The target was 3-dehydroquinate dehydratase from Bacillota.

Target sequence: MKIICPFFYLNLNDALEELKAMNESACDLIEIRLDRAKAYKIEDLIQLVAHAKKKCILTLRSKQDGGEADMDHAVYEKKIIELFQVPDVIVDLELLHLQHFQDTRFKQYLDRCIISYHNFNKTPDNLNEIWKQMDIYQPYIEKVACMPQSKEDVLTLLLSCYEHKTISKKCAISMSDMGMISRIIGEMFDSEYTFCSLTTSSAPGQLPLEKMVEYLNILD

Starting nanobody, numbered sequentially along the chain: QWQLVESGGGLVQAGGSLRLSCTASGFTVSTNFMGWYRQTAGNEREWVAAIFPSGNTYYADSVKGRFTISRDNAKNTVYLQMNSLKPEDTAVYYCAARVTDRRDIGTIDIYWGQGTPVTVSS

Structure prediction before any mutation:
Amino acid sequence: MKIICPFFYLNLNDALEELKAMNESACDLIEIRLDRAKAYKIEDLIQLVAHAKKKCILTLRSKQDGGEADMDHAVYEKKIIELFQVPDVIVDLELLHLQHFQDTRFKQYLDRCIISYHNFNKTPDNLNEIWKQMDIYQPYIEKVACMPQSKEDVLTLLLSCYEHKTISKKCAISMSDMGMISRIIGEMFDSEYTFCSLTTSSAPGQLPLEKMVEYLNILD
Amino acid sequence: QWQLVESGGGLVQAGGSLRLSCTASGFTVSTNFMGWYRQTAGNEREWVAAIFPSGNTYYADSVKGRFTISRDNAKNTVYLQMNSLKPEDTAVYYCAARVTDRRDIGTIDIYWGQGTPVTVSS
């Protein structure tokens, strides 16, 4: 189980302070959320990442996928293509927008991408098809995060991850307090990544990093 | 075995110039991210300049226009040409390589040189 900790980029100086804390923490990867910033420069992102002691993920989370950036498909595509100018990072690609890309340049970078699906309303009954849609691209990581409406939805999400066979790495998350157990036990279901908060939570049901490390050590 | 060796540091008067060198062994500088960093007492290492496999170069705002990063692929060496030096440029300068793990791209390995001290006197 690898631990990813997010922080929200606002400006380079504040981001460097957040990165300093992340570098010294127990997290394995650092997610840089770009959807709260009004603007960012690629040169500043390169400078930020140059200070990282861990692999960084650049994530521009759209409002449609549970973030704060209001974008149509064309604007999302343009911004994602620009993020590939930052070397040695993983870039998150939202399945929702990816299916509408007109520019195929992203395909050369798929081996350093997360393809993600988020449903903040429910756990859909076609999870196997969602996994298969992501698997067409063969990314580095396939990520599914859904809101459970019942404990059965938590089990359905985890089982869908386990049953999906791929060469890609997988991350399956059942959100909120009800789904919190999925963030802890996901490795049993071939979910190799979990998200924790160090300074700021980025999704409902994220555990503090120190608690996640404690629970993972107990389960070992 | 991966190794970086810096040289070229020393004492210089404000307005002067120095050229730092960083020679790599065990990997190729042209296929990896190479960077220069500096550190003053009590602070974390600060990024100064980078050169990417593409040959593209980037600089911190504090050194832009004064410092130039370059490489000589035949010598497997990266350089930092430092011009118009200021007392605030006084630091230990480190060369670094950031290498993605071949088995898992979610992991990076960072290799550091031993550092070369630079003192800029007023």

None of these binders was made or tested, so every structure and binding effect is a prediction.

The first trial was G106L, and if you made that swap in the binder's CDR3, predicted binding went down. The backbone of Gly106 had formed a hydrogen bond with the target's Tyr140, but with leucine there, the binder could not be placed reliably. Perhaps the loop needed glycine's flexibility to present that bond. The starting design remained the running best.

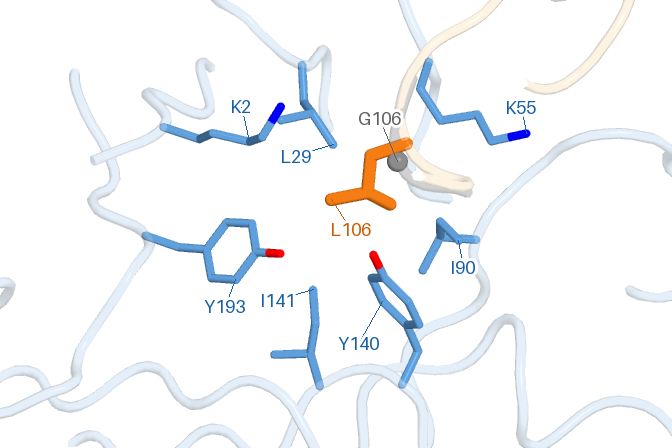
G106L near target Lys2, Leu29 and Tyr140, with the old residue in gray, the new one in orange and the target's residues in blue. Only one of the repeated predictions is pictured each time, with dashes for its possible hydrogen bonds; some don't hold up in repeat predictions, and the text doesn't count them.

Here's the takeaway for T107V/D109N, also in CDR3: predicted binding improved. Position 107 only grazed the target's Lys2 before and after, and position 109 had no lasting contact in either form. The binder's Asp104 even lost its salt bridge to Lys2. The contacts didn't explain the gain, and neither swap could be credited alone. Both were carried forward.

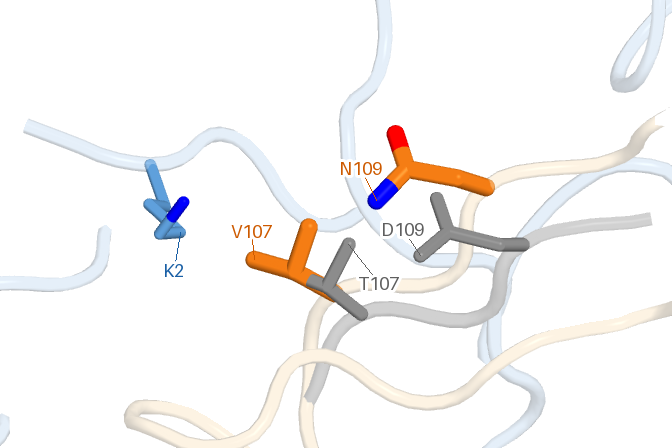
T107V/D109N, shown with the target's Lys2.

Carrying I105D/I108V, the binder was predicted to bind far worse than the running best. Its Ile105 had rested against the target's Arg112 and Tyr140, and its Ile108 against the target's Lys53 and Lys54. The variant had no dependable pose. Arginine and lysine have long, greasy stems, so losing hydrocarbon beside them may have hurt, though the two swaps couldn't be judged separately.

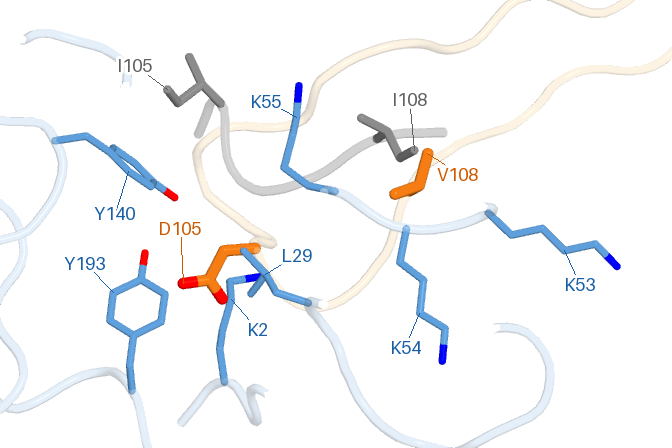
I105D/I108V laid onto the earlier design's pose, near target Lys53, Lys54, Lys55 and Tyr140.

If you made I108L instead, modelled binding went up. Leucine kept the contact with the target's Lys54 and let go of Lys53. Elsewhere, the binder's Arg98 traded a salt bridge with target Asp88 for packing against target Ala50 and a hydrogen bond to its backbone. The binder's Asp104 also recovered its salt bridge to target Lys2. Moving the branch in the side chain may have let CDR3 settle more comfortably, and the swap was kept.

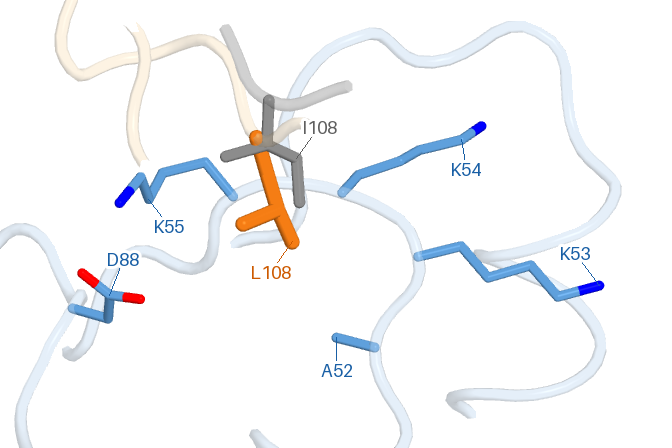
I108L beside the target's Lys53, Lys54 and Lys55.

The takeaway for F33K, in CDR1, was that predicted binding deteriorated sharply. Phe33 had lain against Ala50 on a target helix, and the lysine variant could not be docked with confidence. A flexible, charged side chain was probably a poor substitute for a ring covering that small nonpolar residue.

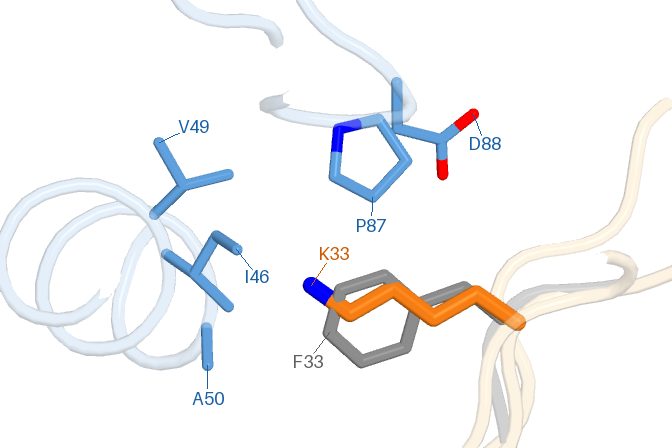
F33K laid onto the earlier design's pose, near target Val49, Ala50 and Pro87.

With R98K/I105P in CDR3, the binder was expected to bind far worse than the running best. Lys98 preserved arginine's hydrogen bonds to the backbone of the target's Val49, Ala50 and Ala52, but not its packing against Ala50. Pro105 still touched the target's Tyr140 but no longer its Arg112. Either loss could have mattered, as could proline's constraint on the loop.

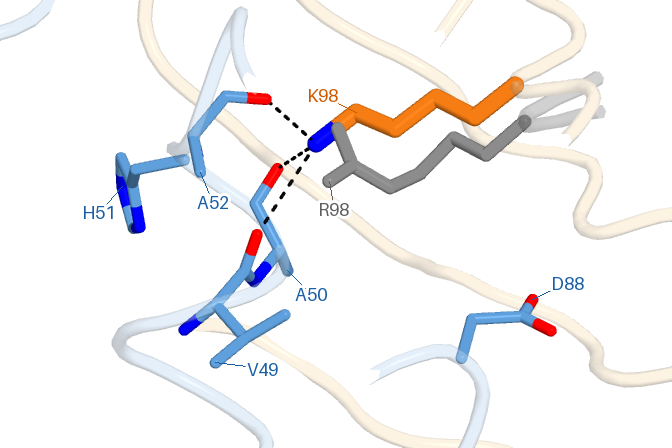
R98K with the target's Val49, Ala50, Ala52 and Asp88.

If you made F33W in this binder, predicted binding to the target rose. Phenylalanine had covered only the target's Ala50, whereas tryptophan reached Val49 and Pro87 as well. The larger ring apparently spanned a nonpolar patch between the helix and a neighboring loop. This single swap joined the running best.

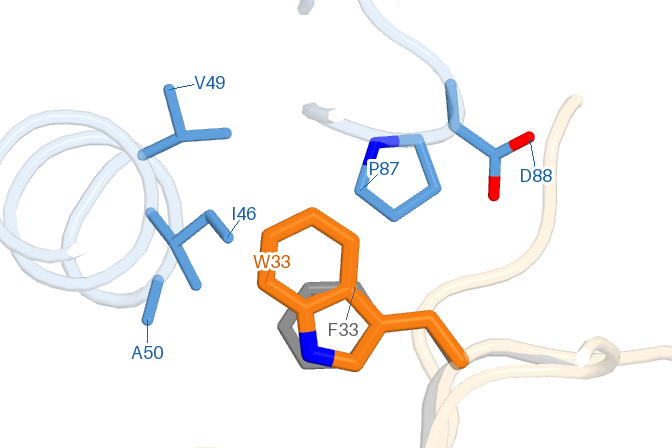
F33W against the target's Val49, Ala50 and Pro87.

Here's the takeaway for T100Y/I110F: computed binding deteriorated badly. In CDR3, Thr100 had hydrogen-bonded to the target's Lys55, and Ile110 had leaned on the target's Lys53. With both turned aromatic, no trustworthy pose emerged. The rings may have been too bulky for these positions, but the trial couldn't show which was responsible.

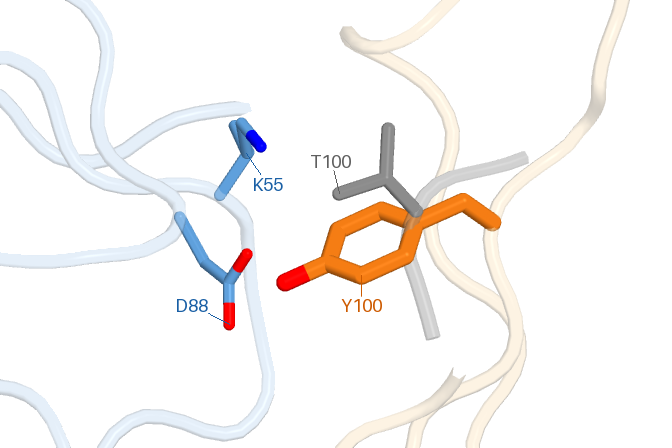
T100Y near the target's Lys55 and Asp88.

Carrying R98Q, the binder was predicted to bind much worse than the running best. Arg98 had donated hydrogen bonds to the backbone of target Val49, Ala50 and Ala52, where the helix ends. Exposed carbonyls at a helix end welcome a positive charge. Glutamine, shorter and neutral, probably couldn't serve them as well, although its complex was too uncertain to inspect.

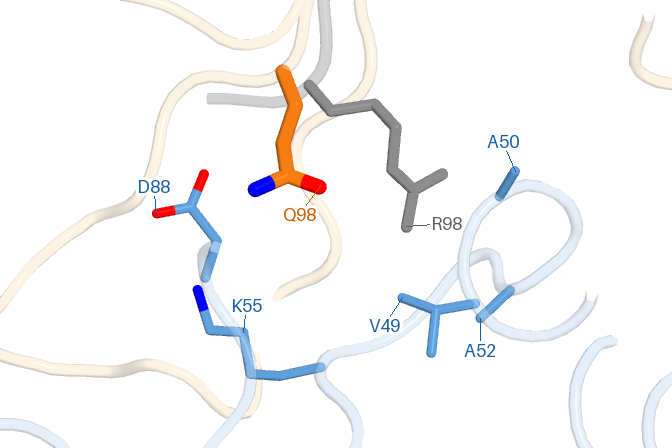
R98Q laid onto the earlier design's pose, near target Val49, Ala50 and Ala52.

If you made I110W, modelled binding fell steeply. Tryptophan kept the packing against the target's Lys53 and added a hydrogen bond to its backbone. But the binder's Trp33 lost target Val49 and Pro87, its Tyr37 lost a hydrogen bond to the backbone of target Ala50, and its Glu44 came near the like-charged target Glu24. The big ring seemed to shift the whole binder, at a cost that some new packing along the helix didn't repay.

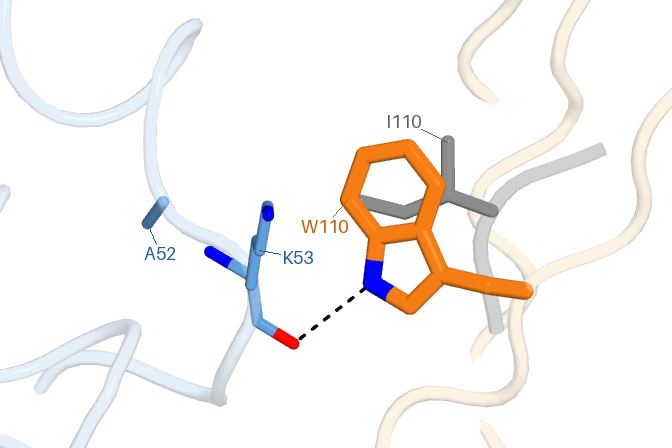
I110W beside the target's Ala52 and Lys53.

For W33M/G106D, the takeaway was a large drop in predicted binding. Asp106 made a salt bridge with the target's Lys2, hydrogen-bonded to its Tyr140 and Tyr193, and touched its Leu29. Met33, however, only brushed target Ala50 and Asp88, and the binder's Ile110 lost target Lys53. Giving up the tryptophan was a plausible cause, but replacing the glycine may have contributed too.

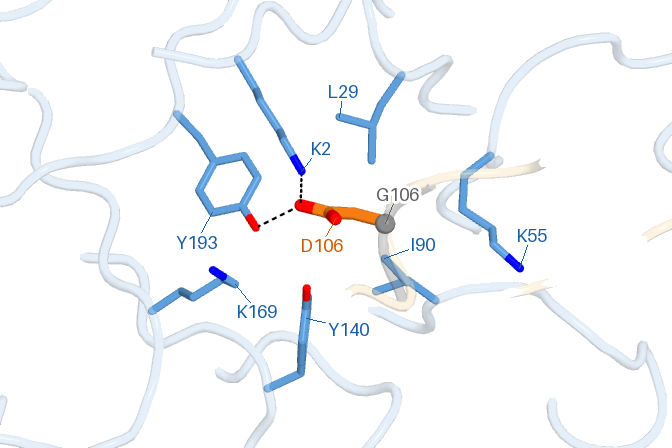
G106D among the target's Lys2, Leu29, Tyr140 and Tyr193.

Carrying G106H, the binder was expected to bind worse than the running best. In place of glycine's backbone bond to target Tyr140, histidine hydrogen-bonded to the target's Tyr140 and Tyr193 and pressed against its Lys2 and Leu29. Meanwhile, the binder's Asp104 lost its bonds to both Lys2 and Tyr140, and its Ile110 came off target Lys53. The new contacts seemed to displace more useful ones.

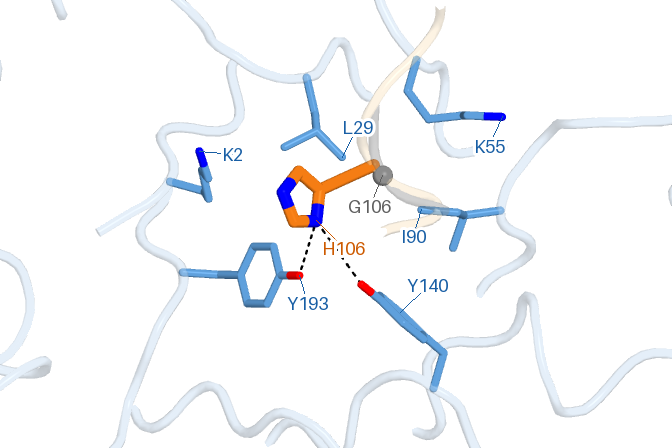
G106H with the target's Lys2, Leu29, Tyr140 and Tyr193.

If you made G106Y, predicted binding went down. Tyrosine hydrogen-bonded to the target's Lys2 and lay against both it and target Leu29, while the binder's Ile105 picked up target Ile90. Yet the backbone bond from position 106 to target Tyr140 was gone, and the binder's Asp104 again lost its salt bridge. Tyrosine may have competed with that aspartate for Lys2.

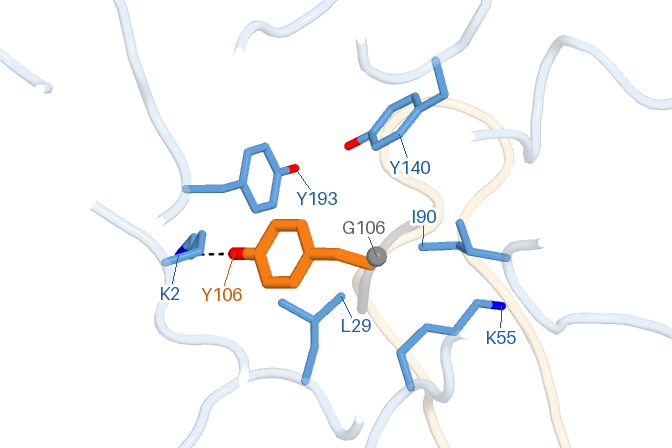
G106Y near the target's Lys2, Leu29 and Tyr140.

Here's the takeaway for I105E/G106V: computed binding deteriorated. Glu105 made backbone hydrogen bonds to the target's Lys55 and Tyr140 and stayed against that tyrosine, but lacked isoleucine's contact with target Arg112. Val106 nestled among target Leu29, Ile90, Tyr140 and Tyr193, without glycine's backbone bond. The added contacts apparently didn't make up for those lost, though neither swap was isolated.

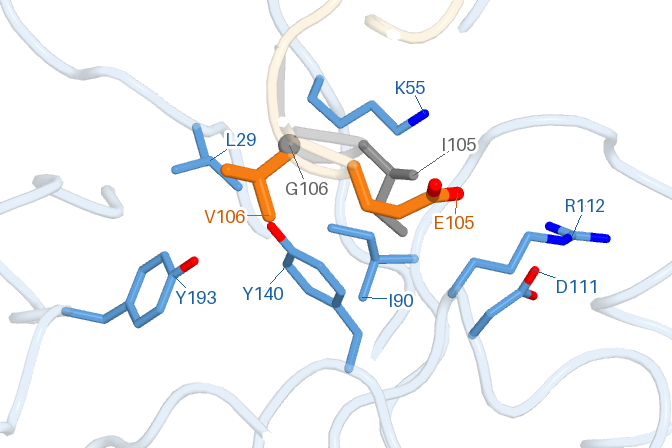
I105E/G106V among the target's Leu29, Lys55, Ile90, Arg112 and Tyr140.

The best design overall carried F33W/T107V/I108L/D109N. It was predicted to bind far better than the start, and its interface was modelled with confidence.

Final sequence: QWQLVESGGGLVQAGGSLRLSCTASGFTVSTNWMGWYRQTAGNEREWVAAIFPSGNTYYADSVKGRFTISRDNAKNTVYLQMNSLKPEDTAVYYCAARVTDRRDIGVLNIYWGQGTPVTVSS

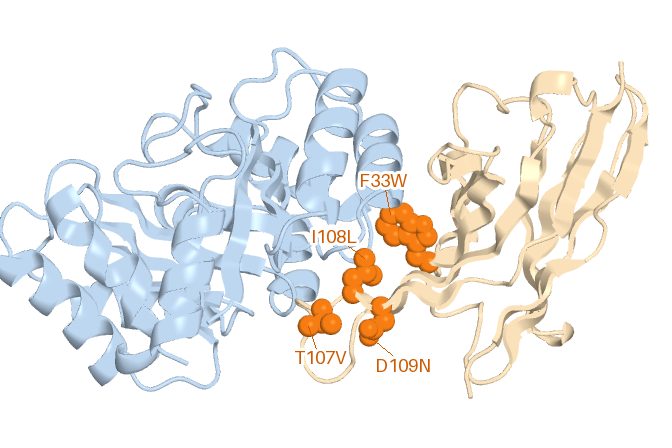
The whole final complex, with the target in pale blue, the binder in pale orange and the side chains that differ from the start as orange spheres.

So what did this target want from a binder? At the target's Val49, Ala50 and Pro87, the predictions favored a broad aromatic side chain at binder position 33, with tryptophan the best tried. Beside it, they favored arginine at binder position 98 to meet the backbone at the helix end. The binder's Tyr37, Trp47, Phe52 and Tyr58 lined that helix, and its Lys64 paired with target Glu43, though none of these was varied.

Along the binder's CDR3, the predictions favored medium-sized aliphatic residues, Ile105, Leu108 and Ile110, against the target's lysines, Arg112 and Tyr140. The best design also kept the small polar Thr100 for target Lys55, Asp104 for target Lys2, and Gly106, while its Val107 and Asn109 were supported only as a pair. The predictions argued against losing the ring at 33, shortening 98 or putting a large aromatic at 110. Nor did they favor any variant with an acid or proline at 105 or a side chain at 106, even when it brought new contacts.